The target was RNA polymerase subunit sigma-70 from Verrucomicrobiota, or possibly one domain of it. The site was a helical surface of aliphatic and aromatic side chains, with charged residues alongside.

Target sequence: MEASIQNVVAAAQSGDERAANRLISEFYPRIYAFVRRLAGSDQDAEDLTQQTFTRVWKSLRNYSGASSVSSWMHGIAHHVYVDWRRADRRGEPQTDEWWQTQVAPEPGPAEVAAIAEVARGLYAAVDRLQPEVRITIHLHYYQGLTLKDTADALGVATSTVKYRLRAALDELQSSFDRVQSPSSKLQSHRS

Starting minibinder, 64 residues: GIDLGKAAKQILANVLSGDAEKAQEIYDKVQNDPDVSDKVKADLKKFMQLVLKFATTHKDIYSD

Structure prediction before any mutation:
């Protein structure tokens, strides 16, 4: 993937429109996933993603390689999101259950309910985090960006990324402690 | 009989607190249990893969 992406970036920077379109297609689902975790609707996420790639297309010749192309594109997406949030008028309904209504990639027809319940609890706990903390988790843990590339994408210091991740893990631990029932739900039974 | 909800919670709690070894021990006990179905083992494997993402830099973010 890295070698293929580097070749596509170089061709796109040289003006190859097919390479530019391939690059956009490779990253579209990743950028959409990033903004969708923050936007209130599929429509808003689609609009933010399209705005992101409009800026990517216009700016690709200026990409220096100082950070990975993924970090650079997510940085543009972050700027688009911040501008959009600043313009938000609160005229649209947005509920606390936003993350809770996100469909898992595909529901399993024979999923074990107990394991799935714990996973949903984790996602719910992430949903309760502040937006800037959530995107820091997304970039580092889900997208696999390094601490440095995450910091570059978000325009913050690496120490800020570490602080946010530390605070998030502490809060997640707290959330599971608060949600756990004291005793009767977890009794062991002999088979 | 293994309480799978308890095992999953313990795996998650141990990863979040930085004890990936304990989380692995609990995971291995379930994966080595002949009374646990292959479907459950596969579901727990997916869960473990998700949760271990949070362990990748735990030392780095809590050190310095």
């Amino acid at each position: 993937m890295e070698a293929s992406i580097q070749n596509v970036v170089a061709a796109a920077q040289s003006g190859d429109e097919r390479a530019a379109n391939r690059l956009i297609s490779e990253f579209y689902p990743r950028i959409y996933a990033f903004v969708r975790r923050l936007a209130g609707s599929d429509q808003d996420a689609e609009d933010l993603t399209q705005q992101t790639f409009t800026r990517v297309w216009k700016s690709l010749r200026n990409y220096s390689g100082a950070s990975s192309v993924s970090s650079w594109m997510h940085g543009i997406a972050h700027h688009v999101y911040v501008d959009w949030r600043r313009a938000d008028r609160r005229g649209e309904p947005q509920t606390d259950e936003w993350w809770q209504t996100q469909v898992a990639p595909e529901p399993g027809p024979a999923e074990v309910a107990a394991i799935a319940e714990v996973a949903r609890g984790l996602y719910a706990a992430v949903d309760r985090l502040q937006p800037e903390v959530r995107i820091t988790i997304h970039l580092h843990y889900y997208q696999g960006l390094t601490l440095k590339d995450t910091a570059d994408a978000l325009g913050v210091a690496t120490s800020t990324v570490k602080y946010r991740l530390r605070a998030a893990l502490d809060e997640l631990q707290s959330s599971f402690d608060r949600v756990q029932s004291p005793s009767s739900k977890l009794q062991s039974h002999r088979s | 009989g293994i309480d799978l909800g308890k095992a999953a919670k313990q795996i998650l709690a141990n990863v979040l607190s930085g004890d990936a070894e304990k989380a692995q021990e609990i995971y291995d006990k379930v994966q080595n249990d002949p009374d646990v179905s292959d479907k459950v083992k596969a579901d727990l494997k997916k869960f473990m893969q998700l949760v271990l993402k949070f362990a990748t830099t735990h030392k780095d973010i809590y050190s310095d």

At the start, binder helix 1 lay against target V118, L122, L172, Q173 and F176. Helix 3 covered a stretch from target I115 to Y123 and also reached Y141, the following loop met target H140, and helix 4 sat against target residues from K162 to D170. All structures and effects described here came from computational models, and none was checked by experiment. Each step mutated the parent, meaning the best design up to that point, and every mutation was in the binder.

The first step was G1S/L44I. Binder G1, at the N-terminus, had no stable contact, while L44 in helix 3 rested against target I115. With G1S/L44I, the binder was predicted to grip the target about the same, and the parent was kept. S1 found no lasting partner and I44 still met I115, suggesting that the branching of this side chain mattered little.

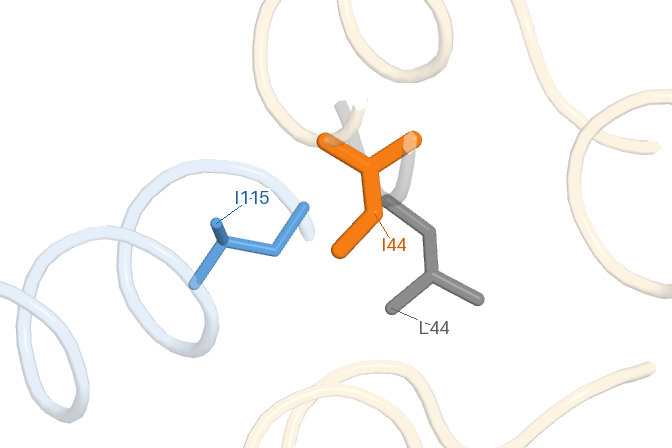
L44I beside target I115, with the old side chain in gray, the new one in orange and the target in blue. Here and below, any dashes link polar atoms that lie close in one sampled model; some don't hold up in repeat predictions, and the text doesn't count them.

T57I changed a loop threonine that lay against target H140 and hydrogen-bonded to it. If tested, T57I was expected to come out level with the parent, and it was not adopted. Isoleucine lost the hydrogen bond but touched target H140, Y141, L165 and L169, and binder L50 gained a backbone hydrogen bond to target Y141. The added contacts may have roughly offset the lost bond.

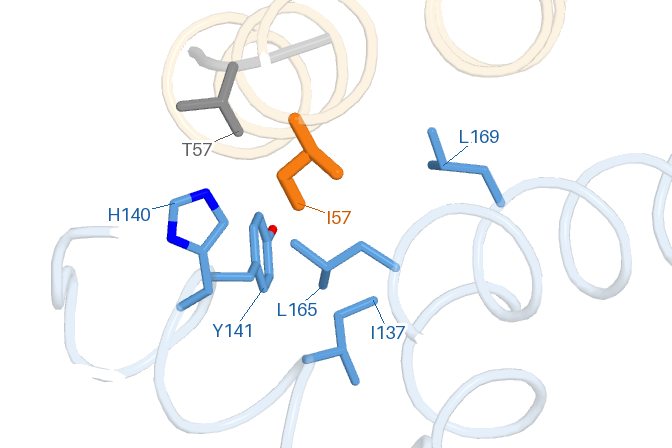
T57I among target I137, H140, Y141, L165 and L169.

I61Y replaced a helix 4 isoleucine that nestled among target K162, L165, R166 and L169, with a backbone hydrogen bond to R166. For predicted binding, I61Y was strongly detrimental. The variant could not be placed reliably on the target, so its contacts were unknown. The tyrosine ring may have been too large for the space that isoleucine filled.

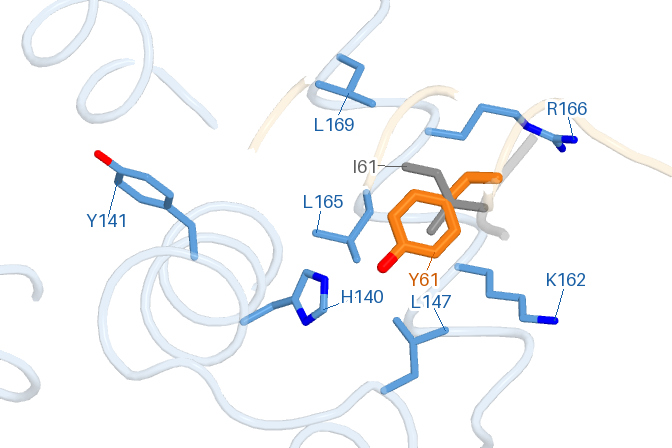
I61Y with target residues including K162, L165, R166 and L169.

In K9R/H58R, the old helix 1 lysine leaned on target V118, and the helix 4 histidine grazed target L169. As a result of K9R/H58R, predicted affinity was gained, and this variant became the parent. Each arginine only brushed the same partner as before, while binder S17 picked up target Q173. These small shifts did not clearly explain the gain, and neither mutation could be credited alone.

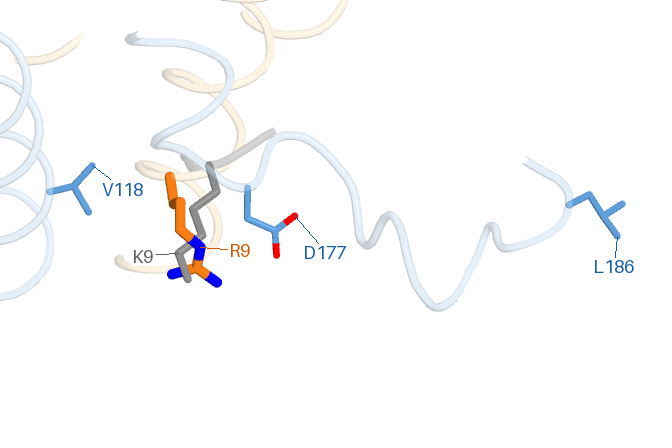
K9R with target V118, D177 and L186.

L50S exchanged a helix 3 leucine that contacted target L122 and Y123. The L50S variant was predicted to bind about as well as the parent, which stayed in place. Serine made only faint contact with Y123, and binder R9 settled against target V118. The leucine's nonpolar contacts were apparently dispensable.

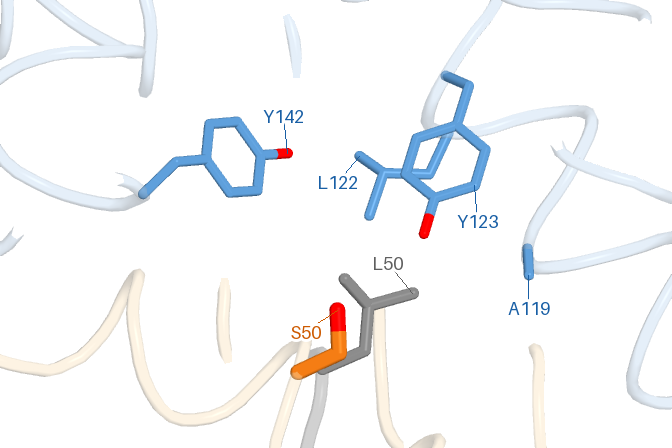
L50S near target A119, L122, Y123 and Y142.

V40M/F54W altered helix 3, where V40 skimmed target E111, V112 and I115, and F54 sat among target L122, Y141, Y142, L169 and L172. The prediction for V40M/F54W: a worse binder. M40 lay against target P109 and E111, while W54 gained target I137 and lost Y142. The larger indole may have fitted this hydrophobic pocket less well, although the methionine could also have been responsible.

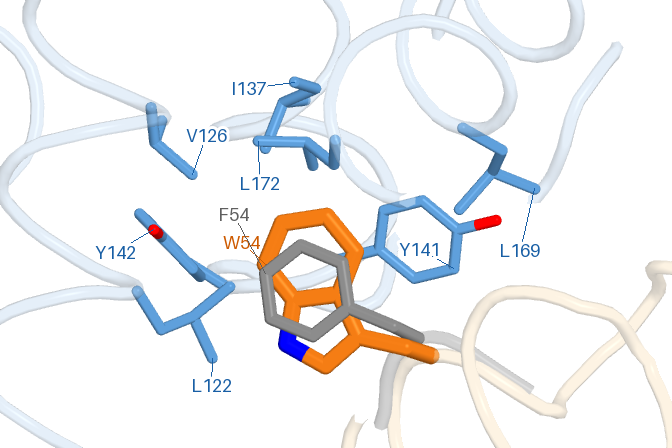
F54W among target residues including L122, I137, Y141 and Y142.

A8M/L50F replaced a helix 1 alanine facing target I115 and V118, along with the leucine on target L122 and Y123. With A8M/L50F, the modelled binder gripped the target far worse. Both residues kept their partners and F50 added target Y142, but binder D43 lost target V112, and binder L44 and F47 lost I115. Extra bulk at either position may have lifted that part of helix 3 away.

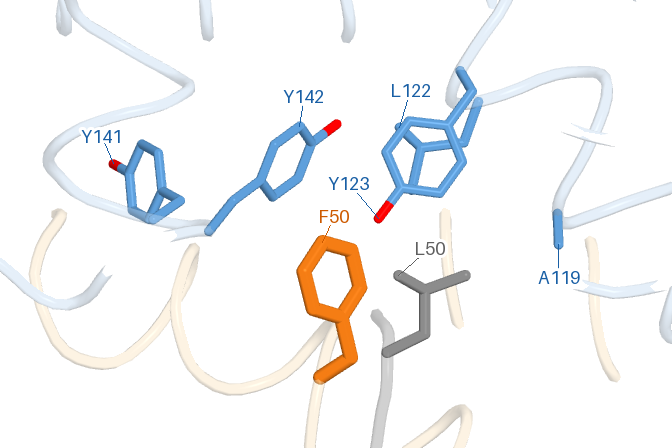
L50F near target A119, L122, Y123, Y141 and Y142.

F47H changed a helix 3 phenylalanine that covered target I115, V118 and A119. In a test, F47H was expected to finish ahead of the parent, and it was carried forward with K9R/H58R. Histidine contacted target I115 and A116. Binder L4, L12 and M48 gained target I115, V118 and A119, respectively, while binder S17 lost target Q173 and binder F54 lost target L169. The smaller ring plausibly let neighbouring side chains close in on the target helix.

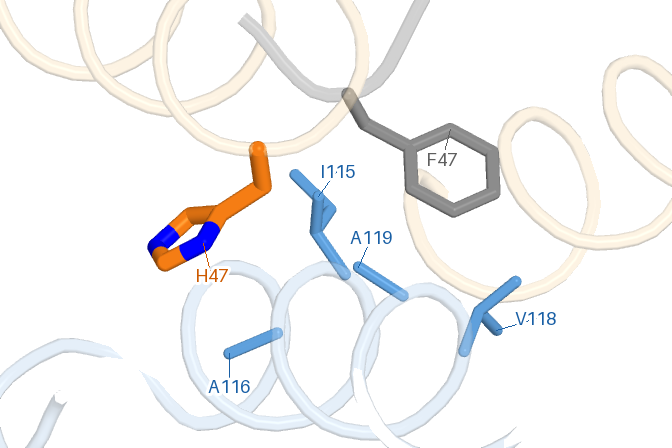
F47H with target I115, A116, V118 and A119.

L50D returned to the helix 3 leucine, which now lay against target Y123 and Y142. For binding to the target, L50D was computed to be highly detrimental. D50 made a backbone hydrogen bond to target Y141 and some contacts formed elsewhere, but binder L4, L12 and H47 lost target I115, V118 and A116, respectively. Since serine had been tolerated in an earlier parent, the likely cost was stripping water from a charged group beside aromatic rings.

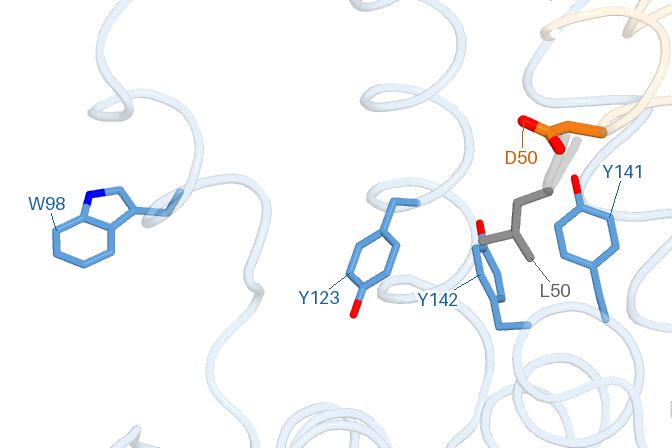
L50D with target W98, Y123, Y141 and Y142.

A8L/Y62D replaced the alanine on target I115 and V118 and a helix 4 tyrosine that lay along target R166 and hydrogen-bonded to target D170. As a result of A8L/Y62D, much predicted affinity was lost. No dependable bound arrangement emerged. Leucine may have crowded helix 1, or aspartate may have been repelled by D170, but the effects could not be separated.

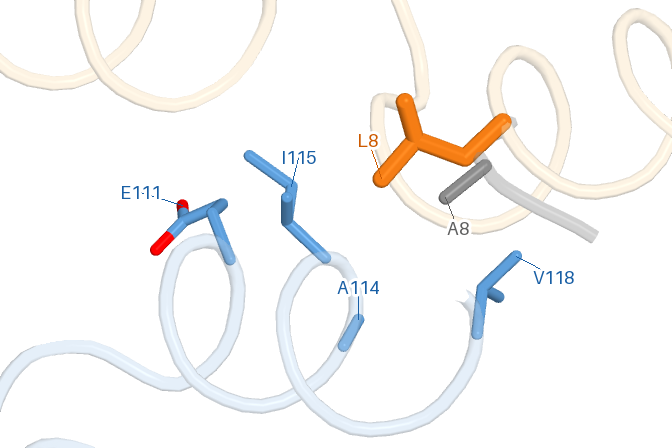
A8L with target E111, A114, I115 and V118.

I2V shortened a residue in the N-terminal loop that only just reached target E111. The I2V variant bound about as well in the model, and the parent was retained. Valine had no persistent contact, consistent with a peripheral position that contributed little.

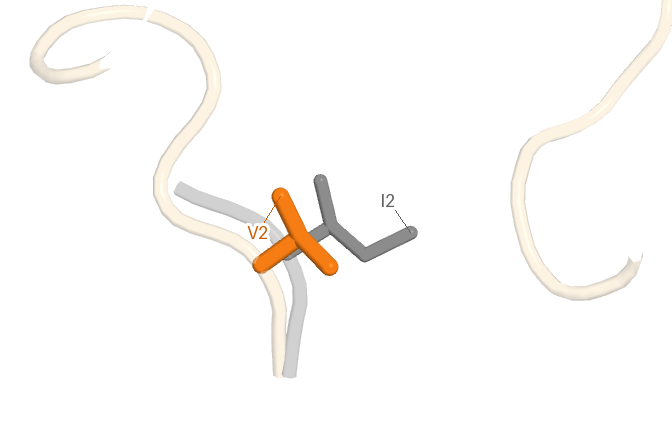
I2V, with no target residue near enough to be drawn.

D43I replaced a helix 3 aspartate that rested on target V112. The computed result for D43I: a much worse binder. Isoleucine still touched V112, and binder I61 gained target K162 and L169, so the contacts did not account for the drop.

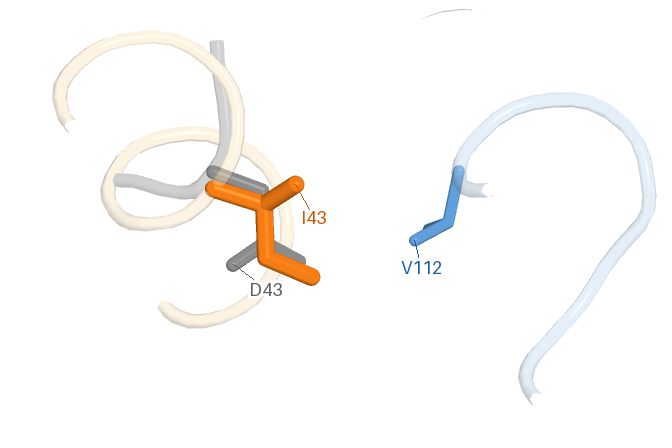
D43I beside target V112.

R58H/Y62K changed helix 4, where R58 contacted target L169 and Y62 held target R166 and D170. With R58H/Y62K, the binder was expected to grip far less well. H58 kept L169, but K62 scarcely reached R166 and made no hydrogen bond to D170. Binder F54 also lost target Y142, and binder D60 lost its backbone hydrogen bond to target K162. Losing the tyrosine was a plausible cause, though undoing H58R may have contributed.

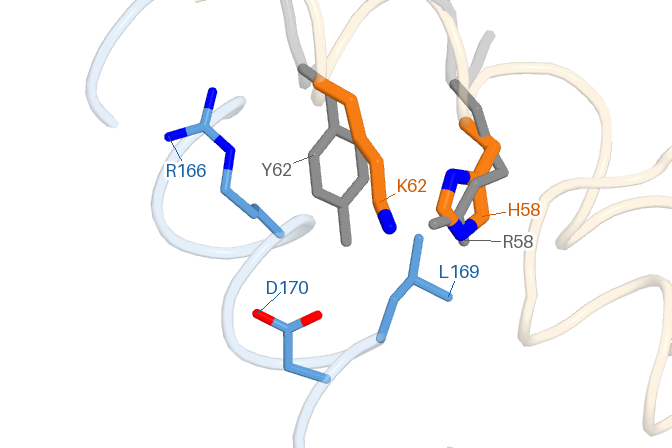
R58H/Y62K with target R166, L169 and D170.

L16Y/F54Y replaced a helix 1 leucine on target L172, Q173 and F176, and the phenylalanine enclosed by target L122, V126, I137, Y141, Y142 and L172. If tested, L16Y/F54Y was expected to fall far behind the parent. Its position on the target was too uncertain to assign contacts. A buried hydroxyl at position 54 or excess bulk at position 16 could have been the cause.

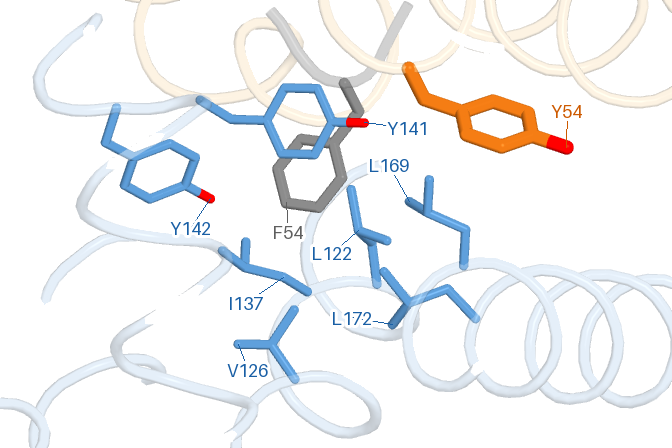
F54Y among target residues including L122, V126, I137, Y141 and Y142.

In L4M/L44Q, the helix 1 leucine had touched target E111 and I115, and the helix 3 leucine also met I115. For predicted binding, L4M/L44Q was neutral, and the parent was unchanged. M4 kept both partners, Q44 only grazed I115, and binder D64 formed a salt bridge with target K162. Methionine seemed an adequate substitute, and the weakened contact at position 44 was perhaps minor or compensated.

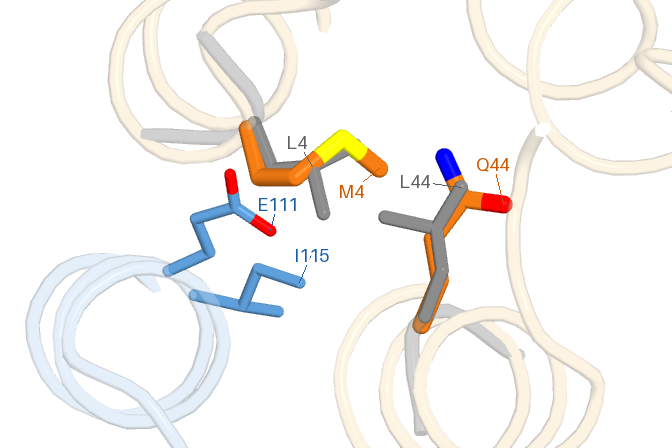
L4M/L44Q beside target E111 and I115.

L4E/V51S changed the same leucine on target E111 and I115, plus a helix 3 valine on target A119 and L122. As a result of L4E/V51S, modelled affinity fell sharply. E4 retained only I115, and S51 left its partners for a glancing contact with target Y141. Binder L12, D43 and H47 also lost contacts, despite gains elsewhere. Repulsion from E111, loss of the valine's nonpolar packing, or both may have been responsible.

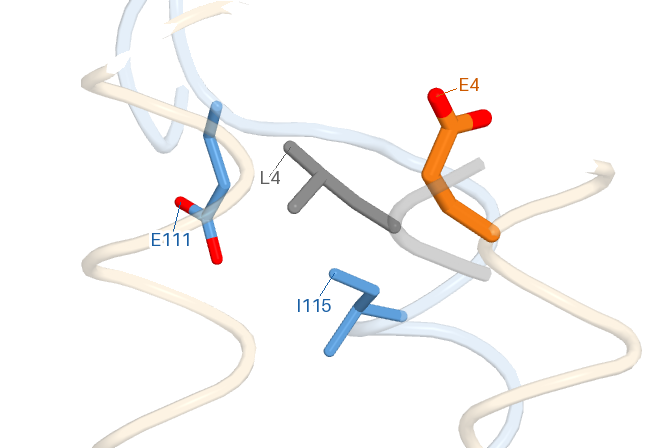
L4E beside target E111 and I115.

Y62E replaced the tyrosine that lay along target R166 and hydrogen-bonded to target D170. The Y62E variant was predicted to bind far worse. Glutamate hardly met R166 and lost the hydrogen bond, and a new salt bridge from binder R58 to D170 did not make up the difference. This step isolated position 62. Together with the aspartate and lysine variants, it suggested that the ring and hydroxyl supplied something that neither charge could replace.

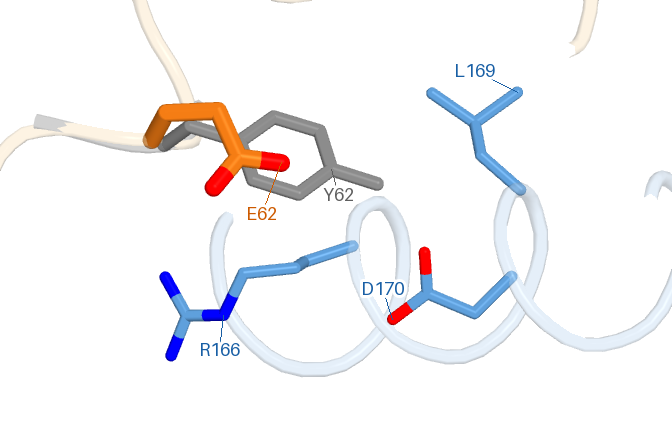
Y62E with target R166, L169 and D170.

The best design overall carried K9R/F47H/H58R. It was predicted to bind far better than the starting design, and its interface was modelled with confidence.

Final sequence: GIDLGKAARQILANVLSGDAEKAQEIYDKVQNDPDVSDKVKADLKKHMQLVLKFATTRKDIYSD

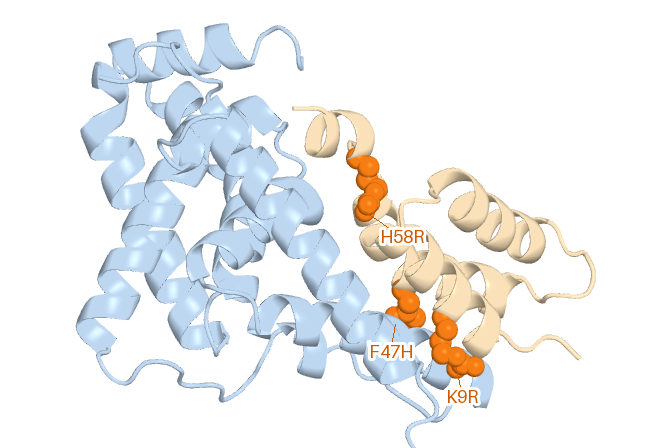
The final complex, with the target in pale blue, the binder in pale orange and the side chains of K9R/F47H/H58R as orange spheres.

The predictions favored a closely fitted nonpolar interface. Binder L4, A8, L12 and L16 spanned target I115, V118, L122 and F176, binder V51 met target A119 and L122, and binder F54 filled the pocket by target I137 and Y141. Histidine was preferred to phenylalanine at binder position 47, isoleucine to tyrosine at 61 and, for unclear reasons, aspartate to isoleucine at 43. Position 62 did best with tyrosine against target R166 and D170, and arginines at 9 and 58 were favored as a pair. Binder positions 1, 2, 44 and 57 tolerated the mutations tried, while 4 accepted methionine and 50 accepted serine.

The clearest things to avoid, according to the predictions, were acidic residues at binder positions 50 and 62, tyrosine at 61 and isoleucine at 43. Larger side chains at 8, 16, 50 and 54, methionine at 40, glutamate at 4, serine at 51 and lysine at 62 were also disfavored, but only in paired mutations, so their individual effects remained uncertain.